# Nanobody mutations against a SnoaL-like domain-containing protein

The target is a SnoaL-like domain-containing protein from Actinomycetes.

Target sequence: MARLERVEAELALQRLAHNYCVAADGRDLPLWRSVWASEAVWETSADPDYIFTGIDAICVAVQRQWETFPVMQHGTVNQVLDIGSGSATGRCDVIIHVQLPDGGWITGGGTYEDRYERSDSGWRIGRRRVTAAFDLGPLSEVRP

Starting nanobody, numbered sequentially: EVQLVESGGGLVQAGGSLRLSCVASGITEPLKAAAWYRQPPGNERDWVATIVKDEPRYADSVKGRFTVSRDNAKNTLYLQMNSLEPEDTATYYCWDYRRLIWGQGTLVTVSS

Predicted complex (target, then binder):
Amino acid sequence: MARLERVEAELALQRLAHNYCVAADGRDLPLWRSVWASEAVWETSADPDYIFTGIDAICVAVQRQWETFPVMQHGTVNQVLDIGSGSATGRCDVIIHVQLPDGGWITGGGTYEDRYERSDSGWRIGRRRVTAAFDLGPLSEVRP
Amino acid sequence: EVQLVESGGGLVQAGGSLRLSCVASGITEPLKAAAWYRQPPGNERDWVATIVKDEPRYADSVKGRFTVSRDNAKNTLYLQMNSLEPEDTATYYCWDYRRLIWGQGTLVTVSS
């Protein structure tokens, strides 16, 4: 892989991780669709009932989150990539703040283990798997 | 398949008490963020109580009368309802915030 092509791929994959968070938190369905490959798999939990296959199921799943949580904020950091000629793998850590319908808050996090695919339209997430997930408890109950 | 099954509803006189249970089956991770909602006849579902880990929150209308708790060993969420009033009449539903699923509901009727 040429040096420039490698650098462009790294920047594109970083943008993809940013766009996942921006789309989920901003309720931007077109941007959300653009993040995923058409046959992508989103594994939101170790529970097999929360594995969503295909772009349509992934879009339905995030819309259920939007209907449930008034506010979400995701941040991803510590991206490490292994880039091939038409595919890549990677991992990043995620920090999540989620408001509940009752006004309370949950802070949590975990690790995303990803596979990426390159197509004519650019790089897309082929699979995102959440691992090592944790919750820190309600922010509204935290005291100095 | 994950399922939530409520039980413990019934007919009770005003001032009485009931304990509701919500048993989760088919789960591989414990209930971490769960809630009770209720739907009075002819009305929308209203939030009653939430528990995240072991920290409860309550709607103002039930504070001091209702207690939400969880037993991870039994995969069960509880709602202890004391000093019941006719306005507490509703179908009570268990909700899992992580899995975004409801139980089938259990009817509570409080007579005056």

All structures and effects on binding described here are computed, not measured.

## Step 1: R57Y/Y97R

In the binder, Arg57 (CDR2) forms a salt bridge with target Asp102, and Tyr97 (CDR3) rests against target Thr68, Phe69, Leu100 and Pro101. Replacing both is predicted to be strongly damaging. No reliable bound structure emerges. Losing the charge pair or placing a charge among nonpolar residues could each be responsible.

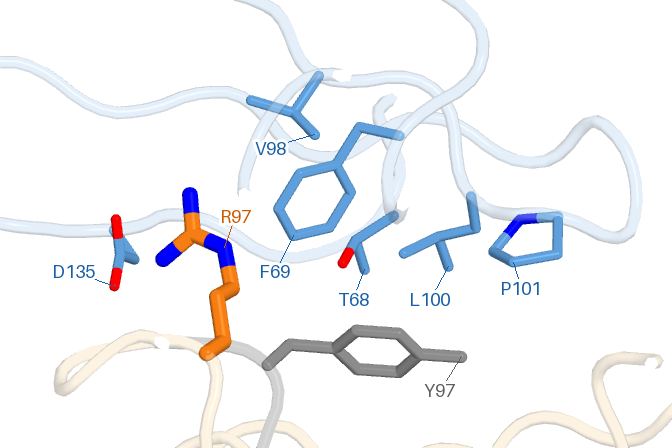
Y97R near target Thr68, Phe69, Leu100 and Pro101, with the old side chain gray, the new one orange and target residues blue. Throughout, dashed lines are the polar contacts of just the one model drawn; some don't hold up in repeat predictions, and the text doesn't count them.

## Step 2: T28Y/Y97A

Binder Thr28 (CDR1) grazes target Ala46 and Asp47, while binder Tyr97 covers the Phe69/Leu100 patch. The pair is predicted to be advantageous and becomes the parent. Tyr28 lies along target Ala46, Asp47 and Pro48, with a backbone hydrogen bond to Asp47, whereas Ala97 keeps only faint contact. Better coverage of this loop may outweigh the lost ring.

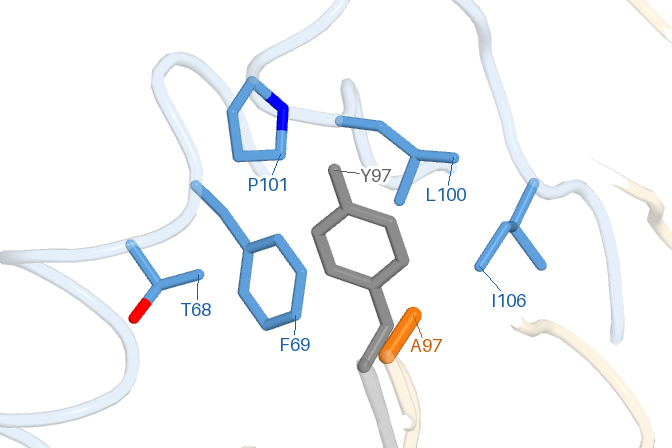
Y97A beside target Thr68, Phe69, Leu100 and Pro101.

## Step 3: K32R/L100I

Binder Lys32 (CDR1) touches target Asp135, and binder Leu100 (CDR3) meets target Arg64, Gln65, Thr68 and Phe69. A large advantage is predicted, and both mutations carry forward. Arg32 forms a salt bridge with Asp135, Ile100 keeps the same partners, and binder Glu29 engages target Ser45 to Asp47. The charge pair plausibly helps, though neither mutation is isolated.

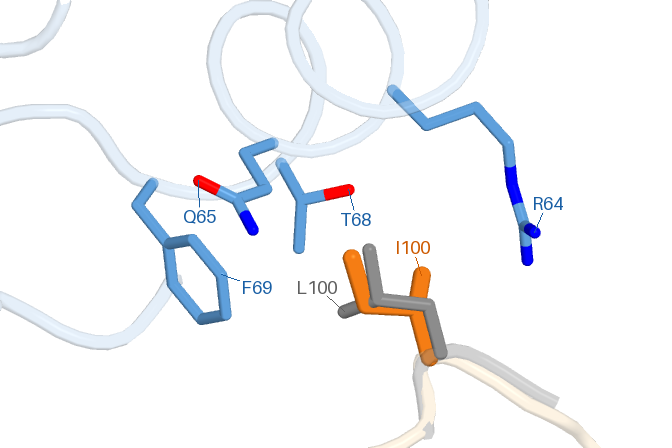
L100I beside target Arg64, Gln65, Thr68 and Phe69.

## Step 4: A97Y/R99Y

Binder Ala97 brushes target Phe69, Leu100 and Ile106; binder Arg99 (CDR3) pairs with target Asp47 and contacts Tyr50. The prediction is strongly damaging. Tyr97 adds nonpolar contact and a hydrogen bond to target Asp135, but Tyr99 cannot form the salt bridge, and binder Tyr28 loses its backbone bond. Loosening around Asp47 probably outweighs the gains.

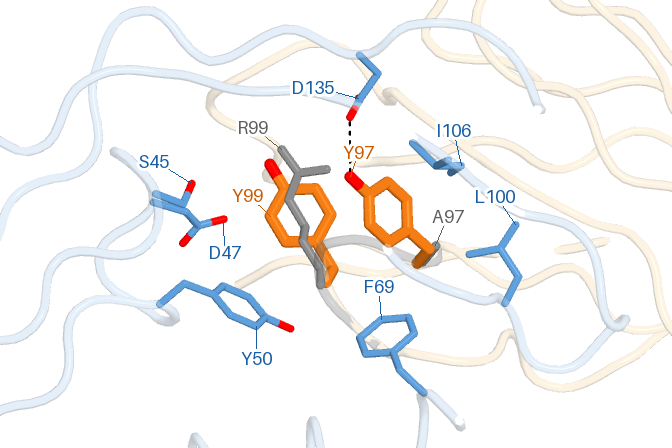
A97Y and R99Y with target Asp47, Tyr50, Phe69, Leu100 and Asp135.

## Step 5: Y28I/I100N

Binder Tyr28 covers target Ala46 to Pro48, and binder Ile100 spans target Arg64, Gln65, Thr68 and Phe69. These mutations are predicted to be very damaging. Ile28 misses Pro48, and Asn100 retains only Thr68, to which it hydrogen-bonds. That polar bond seems poor compensation for the surface lost at both sites.

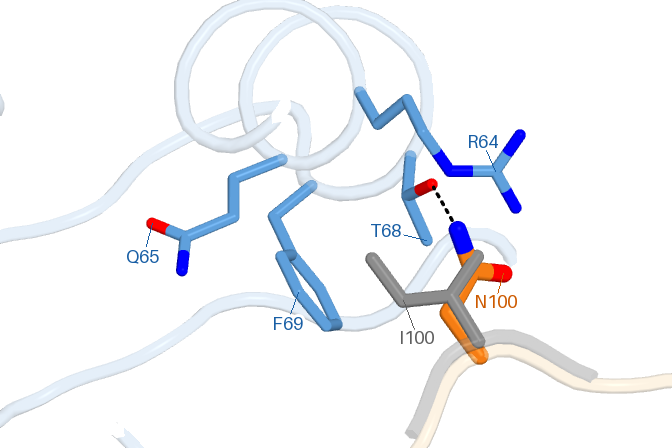
I100N near target Arg64, Gln65, Thr68 and Phe69.

## Step 6: A33V/P56V

Binder Ala33 (CDR1) touches target Ile106, while binder Pro56 (CDR2) has no lasting partner. The changes are predicted to be tolerated, and the parent stays. Val33 also reaches target Leu100 and Asp135, and Val56 makes no stable contact. The added contact brings no evident net benefit here.

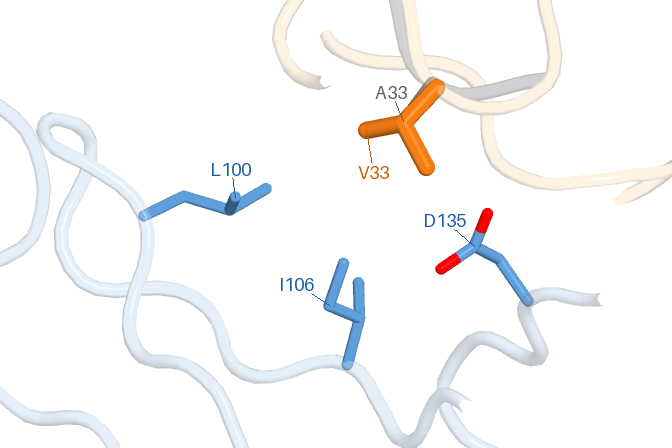
A33V beside target Leu100, Ile106 and Asp135.

## Step 7: R99Y/I100L

Binder Arg99 pairs with target Asp47, and binder Ile100 sits against the target helix around Gln65. This combination is predicted to be damaging. Tyr99 touches Asp47 without a charge, the new leucine misses Gln65, and binder Val2 and Tyr28 lose backbone bonds. The missing salt bridge is again a likely contributor.

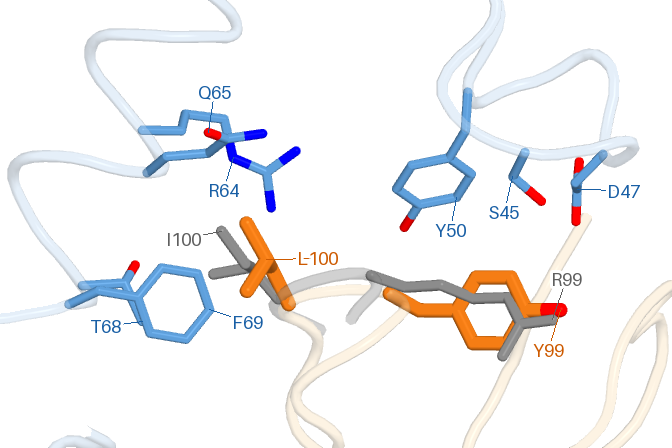
R99Y and I100L with target Asp47, Tyr50, Arg64, Gln65, Thr68 and Phe69.

## Step 8: G26L/E55H

Binder Gly26 (CDR1) skims target Asp47, and binder Glu55 (CDR2) touches target Pro138. Both replacements together are predicted to be tolerated, leaving the parent unchanged. Leu26 remains peripheral, and His55 adds target Gly137. Neither site appears very selective.

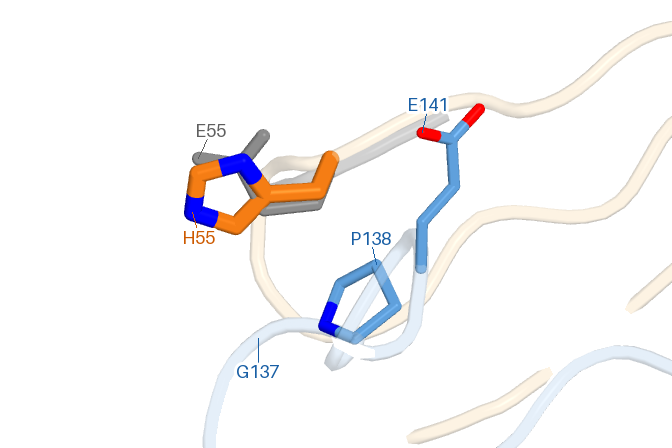
E55H near target Gly137, Pro138 and Glu141.

## Step 9: Y28G/I100A

Binder Tyr28 lies on the target's Asp47 loop, and binder Ile100 on the Arg64 to Phe69 stretch. Shortening both is predicted to be severely damaging. The complex cannot be modelled with confidence, probably because large side chains vanish from separate patches at once.

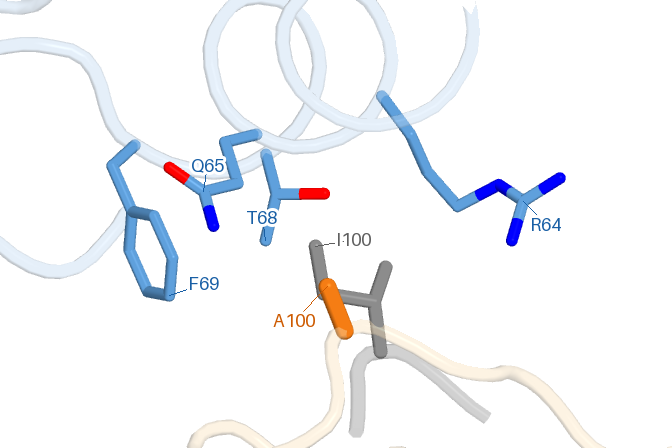
I100A with target Arg64, Gln65, Thr68 and Phe69.

## Step 10: T50Q/K53R

In CDR2, binder Thr50 hydrogen-bonds to target Asp102, and binder Lys53 lightly touches target Asp135 and Gly137. Heavy damage is predicted. No dependable binding arrangement remains to explain it, though glutamine may be too long for threonine's hydrogen bond.

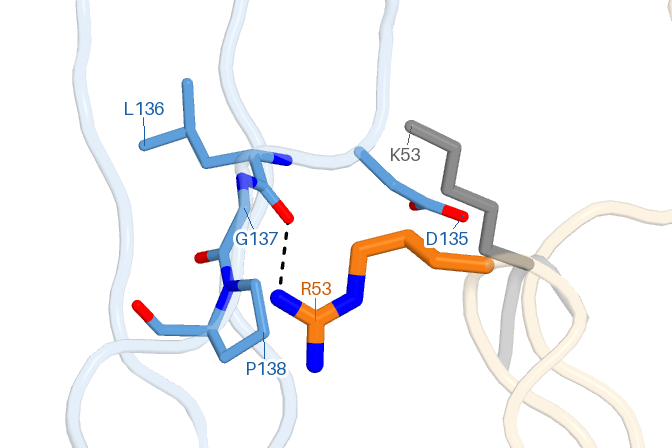
K53R near target Asp135, Leu136, Gly137 and Pro138.

## Step 11: E29G/R99Y

Binder Glu29 (CDR1) hydrogen-bonds to target Ser45, Ala46 and Asp47, the last also being binder Arg99's partner. The pair is predicted to be strongly damaging. Gly29 loses steady contact, Tyr99 keeps only target Tyr50, and binder Tyr28 slips from Pro48. These residues appear to hold the loop cooperatively.

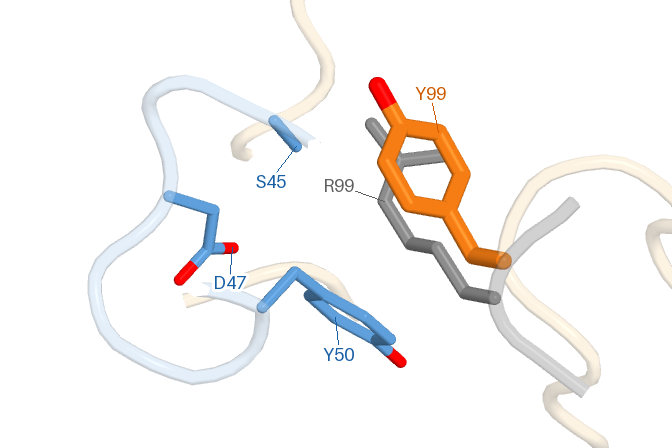
R99Y with target Ser45, Asp47 and Tyr50.

## Step 12: Y28F/E55D

Binder Tyr28 contacts target Ala46 to Pro48, and binder Glu55 meets target Pro138. The swaps are predicted to be tolerated and are not kept. Phe28 and Asp55 preserve those contacts, suggesting that the ring at position 28 matters more than its hydroxyl.

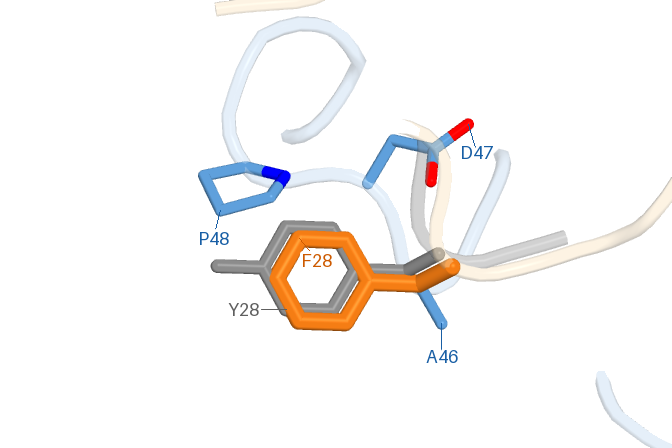
Y28F beside target Ala46, Asp47 and Pro48.

## Step 13: I27Y/R99V

Binder Ile27 (CDR1) only grazes target Asp47, while binder Arg99 forms a salt bridge with it. The result is predicted to be highly damaging. Tyr27 finds no stable partner, Val99 touches only target Tyr50, and binder Tyr28 and Glu29 lose hydrogen bonds. Arg99 may help keep CDR1 seated.

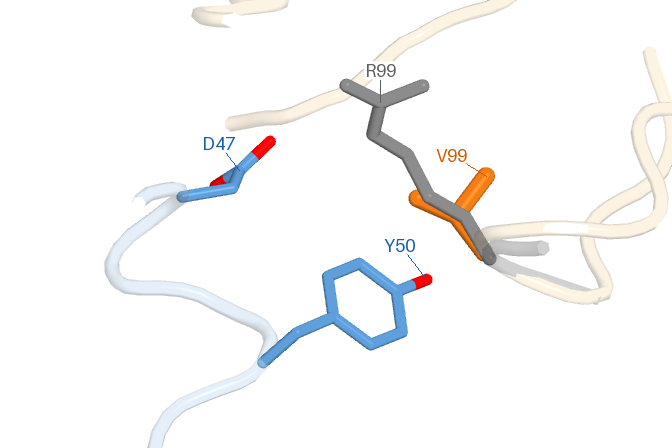
R99V near target Asp47 and Tyr50.

## Step 14: R32K/R99Y

Binder Arg32 and Arg99 pair with target Asp135 and Asp47, respectively. Mutating both is predicted to be damaging. Lys32 makes only faint contact, Tyr99 keeps just target Tyr50, and both salt bridges disappear. Positive charge alone seems insufficient at position 32.

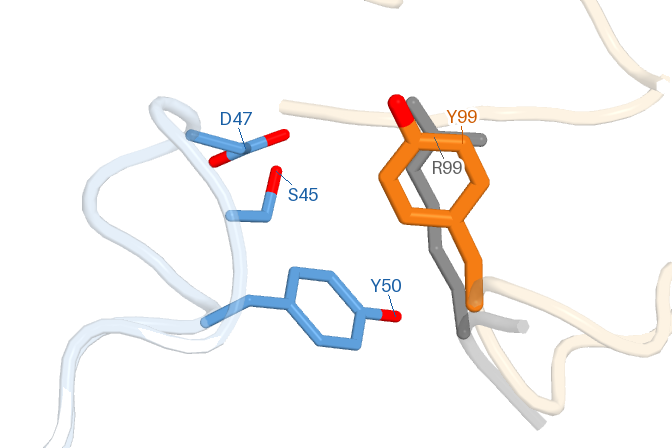
R99Y with target Ser45, Asp47 and Tyr50.

## Step 15: A33V/A34V

Binder Ala33 touches target Ile106; its neighbour Ala34 has no steady target contact. This pair is predicted to be advantageous and becomes the parent. Val33 extends to target Leu100 and Asp135, as in step 6, while Val34 still has no partner. Contacts do not explain the different outcomes; Val34 might support the loop from within.

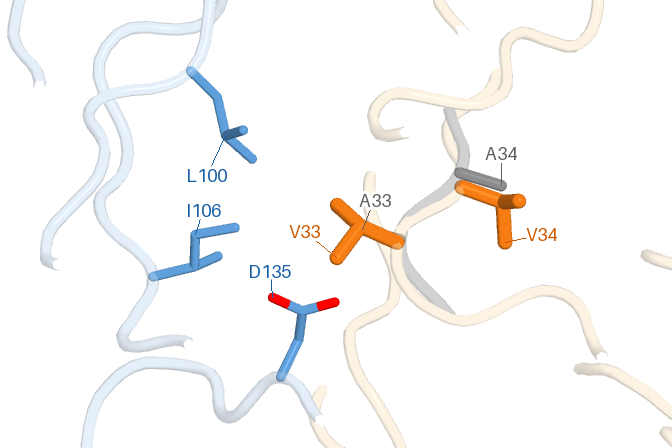
A33V and A34V near target Leu100, Ile106 and Asp135.

## Step 16: E29A/I100V

Binder Glu29 engages target Ser45 to Asp47, and binder Ile100 touches target Arg64, Gln65, Thr68 and Phe69. Trimming them is predicted to be strongly damaging. Ala29 loses its hold on the loop, and Val100 reaches only Thr68 and Phe69. Both side chains are probably too short.

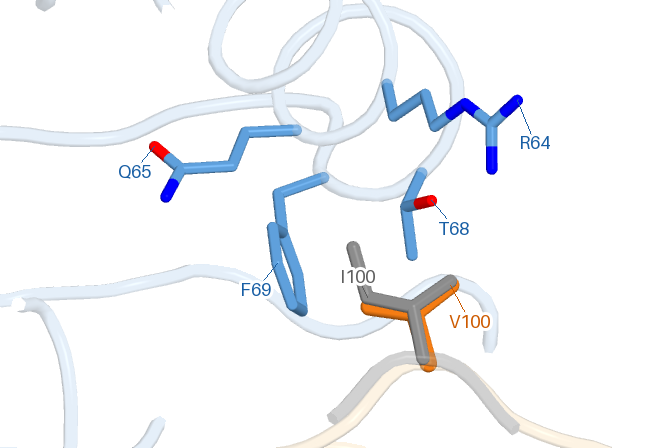
I100V beside target Arg64, Gln65, Thr68 and Phe69.

## Step 17: V33R/R57N

Binder Val33 contacts target Leu100, Ile106 and Asp135; binder Arg57 pairs with target Asp102 and touches Pro138. The mutations are predicted to be very damaging. Arg33 gains a salt bridge to Asp135 but leaves Leu100, and Asn57 loses Asp102. Another charge at Asp135, already served by binder Arg32, apparently cannot offset these losses.

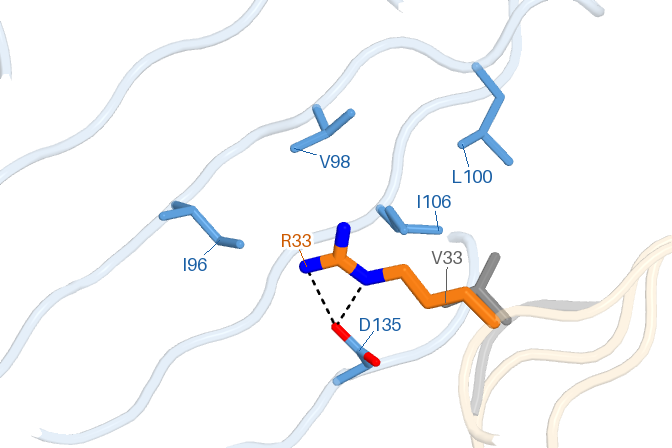
V33R near target Leu100, Ile106 and Asp135.

## The resulting design

The best design comes from step 15 and carries T28Y/K32R/A33V/A34V/Y97A/L100I. Its interface is modelled with confidence, and it is predicted to be greatly advantageous relative to the start.

Final sequence: EVQLVESGGGLVQAGGSLRLSCVASGIYEPLRVVAWYRQPPGNERDWVATIVKDEPRYADSVKGRFTVSRDNAKNTLYLQMNSLEPEDTATYYCWDARRIIWGQGTLVTVSS

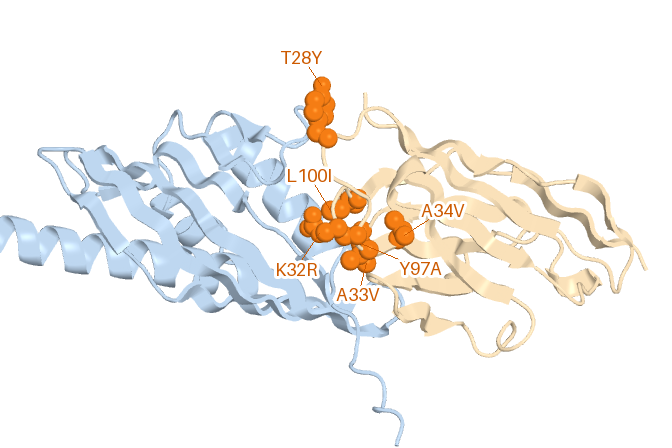
The final complex, with the target pale blue, the binder pale orange and side chains that differ from the start as orange spheres.

## What this target wants

Because mutations came in pairs, single-position preferences are inferences. The predictions favor arginines facing the target's aspartates: binder Arg99 at Asp47, Arg57 at Asp102, and Arg32 at Asp135, which binder Arg98 also joins in the final model. Binder Thr50 and Trp47 add hydrogen bonds to Asp102.

On the target's Ser45 to Pro48 loop, they favor an aromatic ring at binder position 28 and a hydrogen-bonding glutamate at 29. Nonpolar side chains suit the remaining patches: binder Ile100 against target Arg64, Gln65, Thr68 and Phe69, and binder Val33, accompanied by Val34, near target Leu100 and Ile106. Alanine suffices at binder position 97, while 26 and 55 appear permissive.

The predictions argue against replacing binder Arg57 or Arg99, shortening Glu29, lengthening Thr50, putting a small or polar residue at 100, or placing arginine at 33 or 97 beside the target's nonpolar surface.